A nanobody against an AbiV family abortive infection protein

The starting design is a 120-residue nanobody that lies against a largely helical surface of its target, an AbiV family abortive infection protein from Alphaproteobacteria. All structures and binding outcomes here are computed predictions, not laboratory measurements.

Target sequence: MADNWIQTDETEDVAGSIRQVIRLAQFVEKDPQAWKWVVIALHSALQGACVCHLTTTAAPVGAVTERNAGEWLAYFEDQRTNPNAIPPKTHLMGLPDLLKAVRKPYSAGDRSNAAGVAISESELNWLRGFHKNIRNQFVHFEPMGWSIEVSGIPEIAKLIARVIGEILRIGWAFRHQDSLQRKEMQRSLQALALIEWPT

Starting nanobody: QVQLQESGGGLVQPGGSLRLSCAASGSTYDSVTMGWYRQTPGNQRELVATITSDGITYYADSLKGRFTISRENAENTVYLQMNSLKPEDTAIYYCKYKALREGYETIDYWGQGTQVTVSS

Predicted complex (target, then binder):
Amino acid sequence: MADNWIQTDETEDVAGSIRQVIRLAQFVEKDPQAWKWVVIALHSALQGACVCHLTTTAAPVGAVTERNAGEWLAYFEDQRTNPNAIPPKTHLMGLPDLLKAVRKPYSAGDRSNAAGVAISESELNWLRGFHKNIRNQFVHFEPMGWSIEVSGIPEIAKLIARVIGEILRIGWAFRHQDSLQRKEMQRSLQALALIEWPT
Amino acid sequence: QVQLQESGGGLVQPGGSLRLSCAASGSTYDSVTMGWYRQTPGNQRELVATITSDGITYYADSLKGRFTISRENAENTVYLQMNSLKPEDTAIYYCKYKALREGYETIDYWGQGTQVTVSS
Repeated sequence: MADNWIQTDETEDVAGSIRQVIRLAQFVEKDPQAWKWVVIALHSALQGACVCHLTTTAAPVGAVTERNAGEWLAYFEDQRTNPNAIPPKTHLMGLPDLLKAVRKPYSAGDRSNAAGVAISESELNWLRGFHKNIRNQFVHFEPMGWSIEVSGIPEIAKLIARVIGEILRIGWAFRHQDSLQRKEMQRSLQALALIEWPT
Repeated sequence: QVQLQESGGGLVQPGGSLRLSCAASGSTYDSVTMGWYRQTPGNQRELVATITSDGITYYADSLKGRFTISRENAENTVYLQMNSLKPEDTAIYYCKYKALREGYETIDYWGQGTQVTVSS
């Protein structure tokens, strides 16, 4: 067996993505191509936090496509009488739909949040544009030259820090972190908001 | 309110050194990034160096290891050691104090600026 395995989970994935944005911000002046990885890491952090917020104890039902939610519900019904029931594959929603979902009252997996995650309509549109017009540009490879304006990314990073910070404050998404891990997550979000981006 | 008091600027010959300092006072914050910007006439302020509360530093590429930012422990004071100064380093140097407020909003405080002149 290889000795190069790491242990990870959904909360460590989010925390690691935030740390990568902070690390990568130091390189965008020297290497403008690092902006790709800033964008990917920001997007991954926000997407993962939304999924963690929406996921219930038993299943990811709040974070999956409508069809996949139906498949999960059918599985749970089958499981009541069939000890050999097999869970379906997980098909998560894309970031725009995850953002709409976390905005709803009682959206946390334990339904603990009477108010949804505070994202205004203009902020939602801005994050949808970030997903569609910036992040997707980097992940949908095309063998041609193109350019992307990065001047808005610093403010998007602050918005993402606030949204993840609200998710953290609600308390369901990262409930398995101990007090030290939660403190470190909070400090990373603060550092993300305080980045001085090169111009 | 935060007040920033800058010192250490002046006239220096090419190849010389200066040490700028900036002390923050007043109502201070727990989560802060401090740094230095510089500005020549007709241009926007450009970032020179920053340091976080945890001591993580960043330097603009154009400085290539000639400048060092440091922070005095338990104080809201930062220093910029500038070595091997060149005429193109001539500028007004501004201290910046960026603080985190409620809701992940930030607020910026700026010093009055200190003139650095590298004569040739």

Residues are numbered sequentially along each chain, without an antibody numbering scheme. In the binder's CDR3, Y104 rests among target residues A161, R162, G165, L189, Q190 and A193, L100 lies against Q190 and L194, and T106 hydrogen-bonds to K158. The target's loop residue E196 forms salt bridges with binder K96 and K98 and a hydrogen bond with framework Y37. Binder S31 in CDR1 hydrogen-bonds to target Q190, while Y58 in CDR2 reaches Q26 and E29. Each variant is made from, and compared with, the best design so far, called the incumbent.

Once A99→T and Y104→H are made together in CDR3, the binder is predicted to grip the target far more loosely than the incumbent does. A99 only grazed target L194, whereas Y104 had extensive helical contacts, and the variant cannot be placed reliably. A smaller, more polar ring may suit that site poorly, but the two edits cannot be separated.

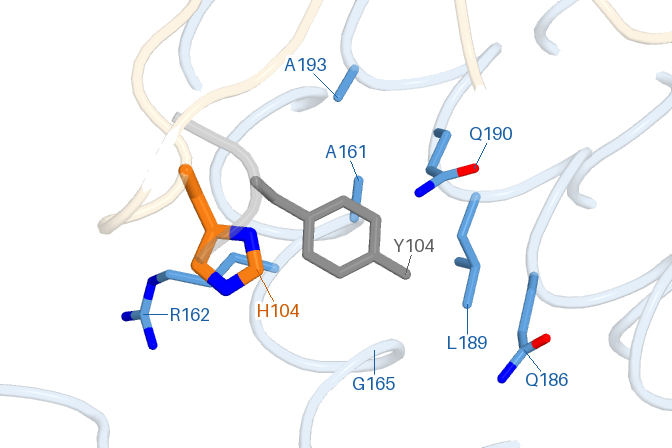
The Y104→H edit, with the old side chain gray, the new one orange, and target residues including A161, R162, L189 and A193 blue. Each close-up shows one of several predicted models, with close polar atoms joined by dashes; the text goes by what most predictions agree on, which may be fewer bonds.

With D54→E in CDR2, predicted engagement of the target persists essentially unchanged. Neither acid makes a lasting target contact, so the extra methylene seems to have nothing to act on. The incumbent stays.

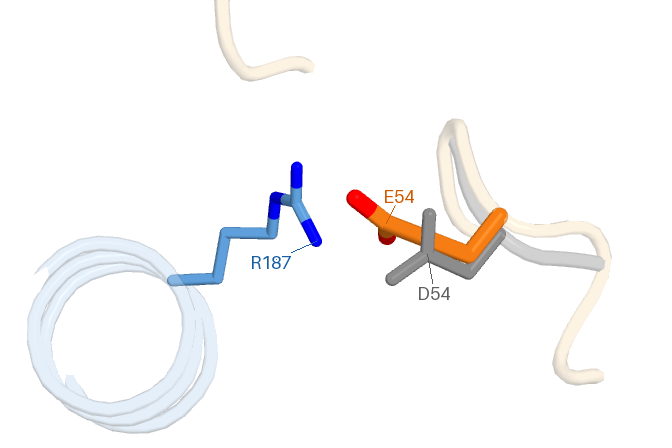
The D54→E edit, shown with target R187.

The variant combining S53→N and Y58→M in CDR2 seems, in the prediction, to bind more strongly than the incumbent. N53 touches target A191, where the serine had no stable partner. M58 gives up the tyrosine's hydrogen bond to E29 but lays its flexible, nonpolar chain against A25 and Q26. Binder T33 also gains a hydrogen bond to the backbone of target L194. Neither edit can be credited alone, and both are carried forward.

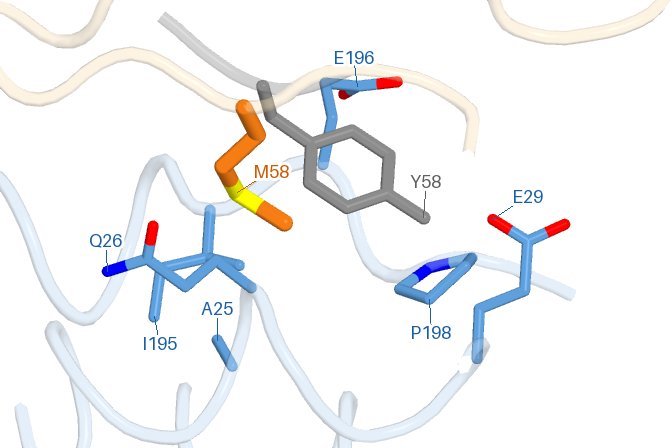
The Y58→M edit, shown with target residues including A25, Q26 and E29.

Once Y104→L is made, the modelled grip is much looser. Leucine keeps target R162 and L189 and touches Q190, but no longer reaches A161, G165 or A193. The hydrogen bonds from binder S31 and T33 also disappear. Hydrophobicity alone appears insufficient at a site that a broad ring can span.

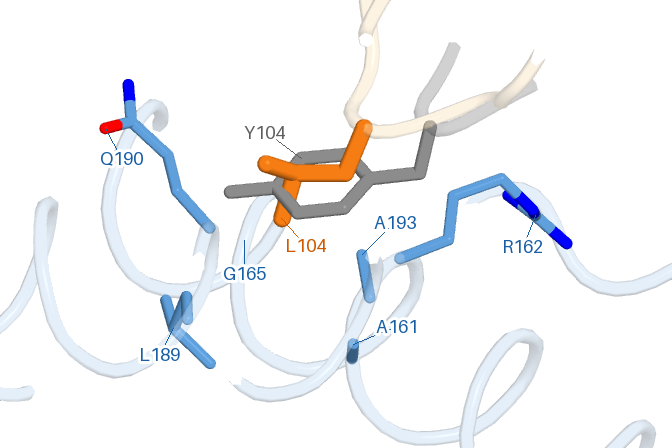
The Y104→L edit among target A161, R162, G165, L189, Q190 and A193.

With Y104→W, predicted engagement intensifies. Tryptophan retains all the contacts of the incumbent's tyrosine and adds target Q190. The small A161, G165 and A193 plausibly leave a hollow between helices that the indole fills more completely, a reading consistent with the leucine and histidine variants. W104 joins the incumbent.

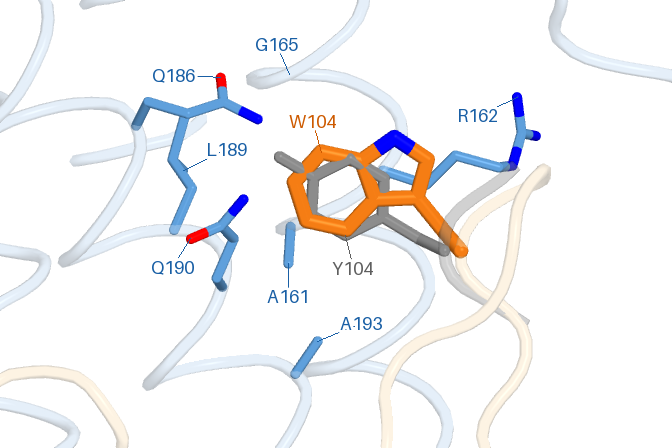
The Y104→W edit among target A161, R162, G165, L189, Q190 and A193.

The N53→A variant is expected to bind less strongly. In the incumbent that carries W104, the N53 amide hydrogen-bonds to target Q190 and to the backbone of R187 and A191. Alanine cannot make these bonds and falls out of contact. Binder T33 also loses its bond to L194, and framework L47 its contact with P198, suggesting that the asparagine helps seat the wider interface.

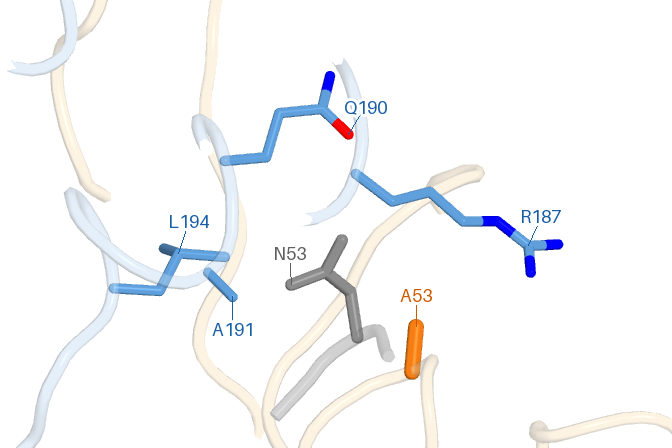
The N53→A edit, shown with target R187, Q190, A191 and L194.

Once S31→A is made in CDR1, the binder is predicted to hold the target far more loosely. The edit removes only the hydroxyl that hydrogen-bonds to target Q190, yet no dependable binding arrangement emerges. That small polar contact may be an important anchor.

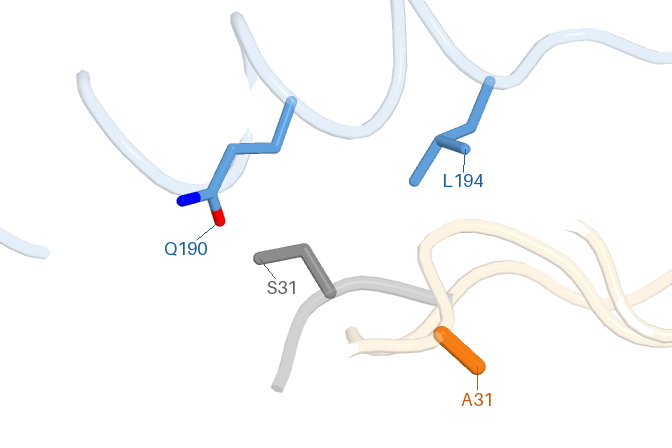
The S31→A variant laid onto the earlier design's pose, shown with target Q190 and L194.

With K98→R in CDR3, computed engagement wanes sharply. Arginine keeps the salt bridge to target E196 and the contact with L194, and adds a hydrogen bond to the I195 backbone. Elsewhere, however, binder T33, L47 and N53 lose contacts with L194, P198 and A191, respectively. The bulkier guanidinium may shift the binder, although the local contacts do not explain so large a loss.

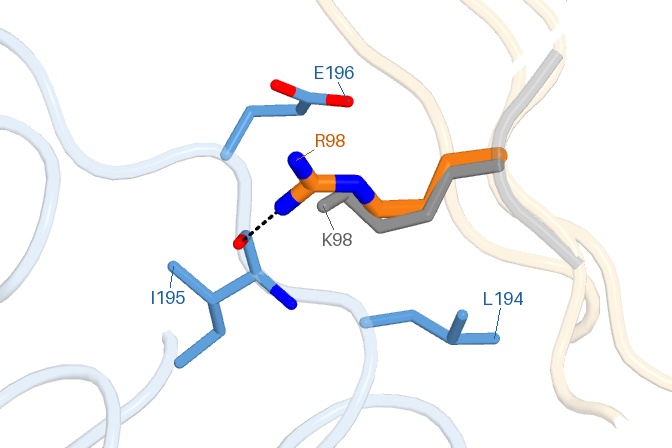
The K98→R edit beside target L194, I195 and E196.

The N53→D variant appears, by prediction, to bind less strongly. Aspartate has nearly the shape of asparagine but keeps none of its target contacts. Binder K98 gains a bond to the I195 backbone, while T33 parts from L194 and I56 from I22. Taken with the alanine result, this suggests a need for the amide's hydrogen-bond donor, which a carboxylate lacks.

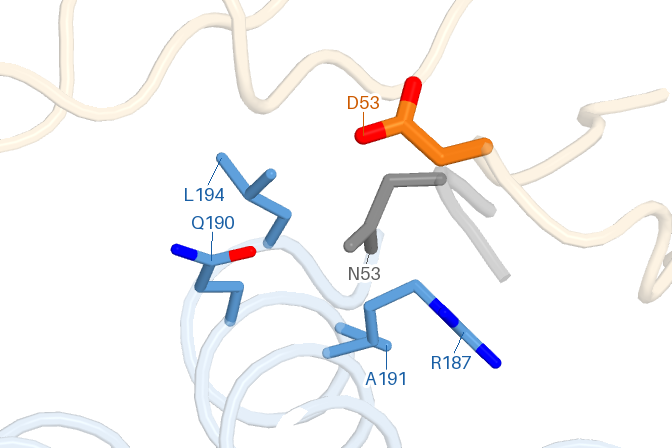
The N53→D edit, shown with target R187, Q190, A191 and L194.

Once T52→I is made in CDR2, the binder is expected to grip more tightly. Threonine only brushed target A191, whereas isoleucine settles against A191, L194 and I195. Covering this nonpolar patch with a larger, still β-branched side chain apparently outweighs the loss of binder N53's contacts with A191 and some of T33's contact with L194. I52 is carried forward.

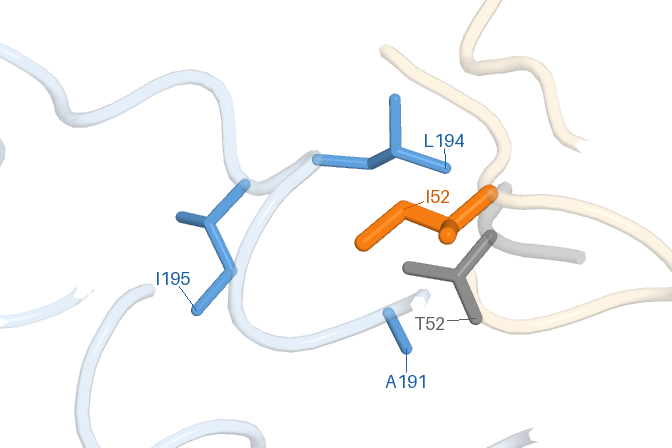
The T52→I edit beside target A191, L194 and I195.

With T33→A in CDR1, predicted engagement holds roughly level. The hydrogen bond to the target's L194 backbone goes, and alanine only skims that residue. New contacts from binder L47, K98 and L100 to E196, I195 and A193, respectively, may compensate. The incumbent keeps T33.

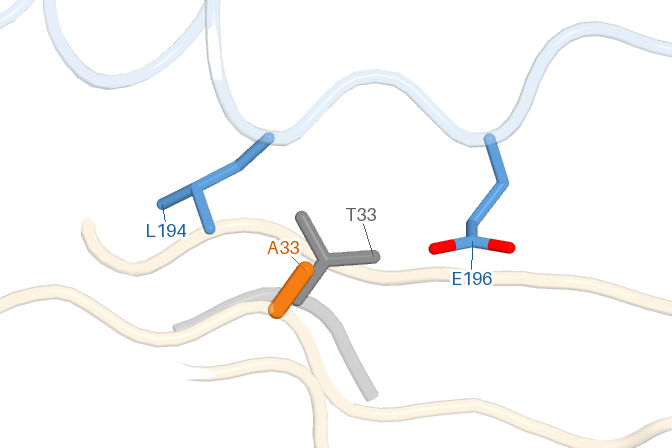
The T33→A edit, shown with target L194 and E196.

The T106→S variant, edited in CDR3, seems in the model to bind less strongly. Serine preserves the hydrogen bond to target K158 but loses the close packing against it, and gains at binder K98 and L100 do not make up the difference. Threonine's methyl group probably contributes by resting on the lysine's aliphatic stem.

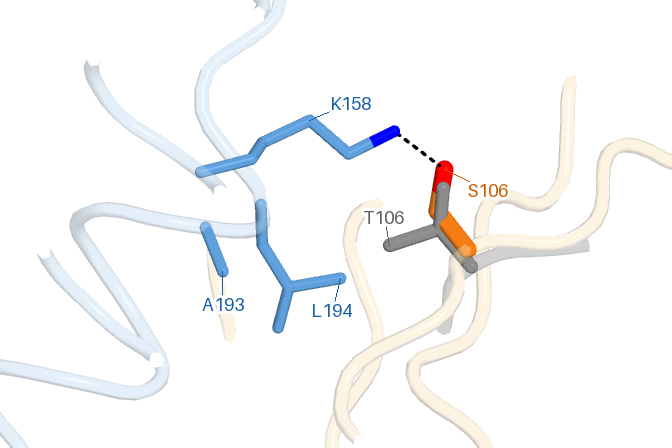
The T106→S edit, shown with target K158, A193 and L194.

Once L100→K is made in CDR3, the predicted grip slackens greatly. Lysine touches the same target residues as leucine, Q190 and L194, so the contacts alone do not account for the result. One possible cost is burying a charge beside L194 without an acidic partner.

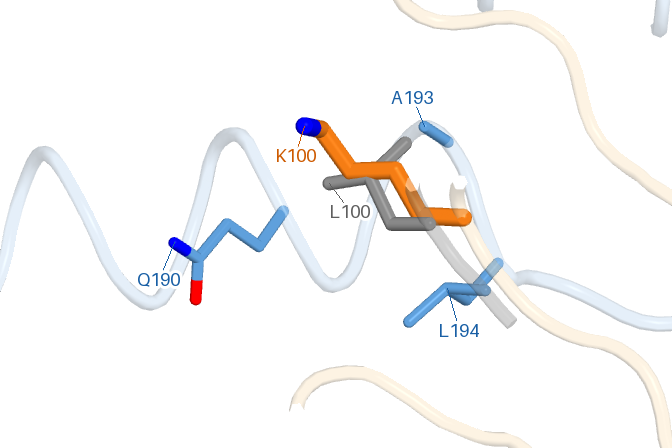
The L100→K edit, shown with target Q190, A193 and L194.

With K98→R and A99→W together, modelled engagement falls steeply. Arginine again keeps the E196 salt bridge and bonds to the target's I195 backbone, and binder L100 gains A193. Tryptophan, despite its size, only grazes L194, as alanine did. The contacts offer no clear cause, and since K98→R alone was very unfavorable earlier, the effect of W99 remains unknown.

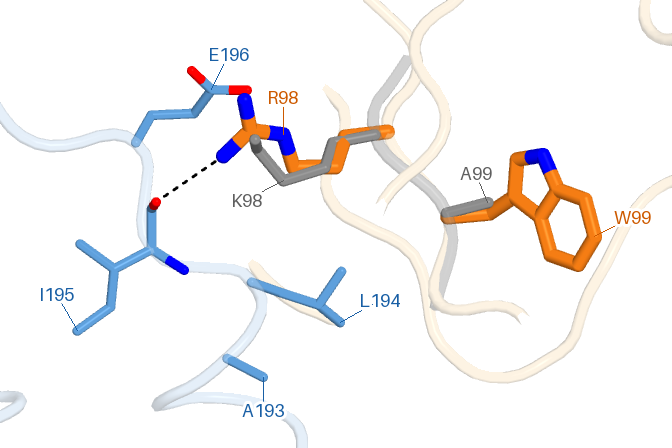
The K98→R and A99→W edits, shown with target A193, L194, I195 and E196.

The D54→E variant, made from the present incumbent, is predicted to bind about as strongly as it does. Aspartate now lies at the very edge of target R187, and glutamate finds no lasting partner. The position again seems peripheral, and the edit is not kept.

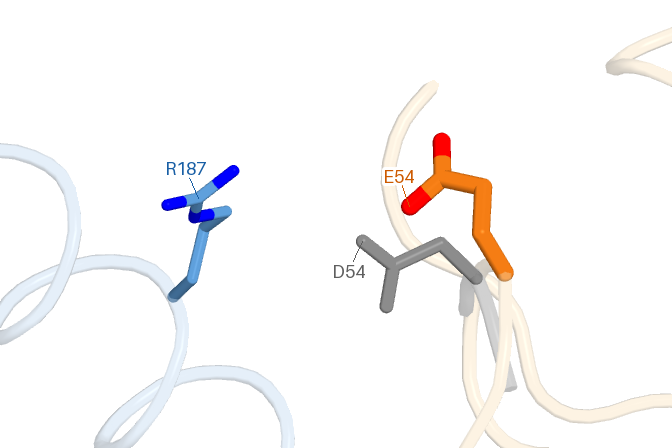
The D54→E edit in the later incumbent, shown with target R187.

The best design overall carries T52→I, S53→N, Y58→M and Y104→W. It has a confidently modelled interface and is predicted to bind far better than the start.

Final nanobody: QVQLQESGGGLVQPGGSLRLSCAASGSTYDSVTMGWYRQTPGNQRELVATIINDGITMYADSLKGRFTISRENAENTVYLQMNSLKPEDTAIYYCKYKALREGWETIDYWGQGTQVTVSS

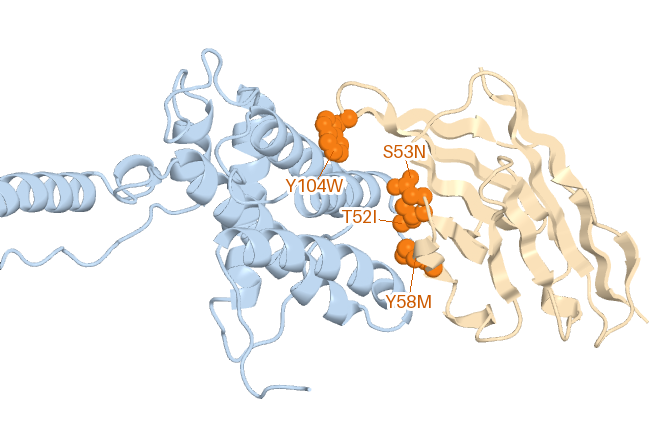
The final complex, with the target pale blue, the binder pale orange, and side chains that differ from the start as orange spheres.

Against this target, the predictions favor a large aromatic at binder position 104, tryptophan above the others tried, spanning target A161, R162, G165, L189, Q190 and A193. They favor nonpolar side chains around target L194, namely isoleucine at 52 and leucine at 100, along with serine at 31 for target Q190 and threonine at 106 for target K158. Target E196 is met by lysines at 96 and 98 and tyrosine at 37, though only position 98 was varied. Asparagine at 53 is preferred to alanine or aspartate, but that comparison predates I52, and N53 is not among the final design's steady contacts. Methionine at 58 is supported only as part of a paired edit, while positions 33 and 54 tolerate the changes tried. The predictions argue against shrinking the ring at 104, placing lysine at 100, removing the hydroxyl at 31 or the methyl at 106, and treating arginine as interchangeable with lysine at 98.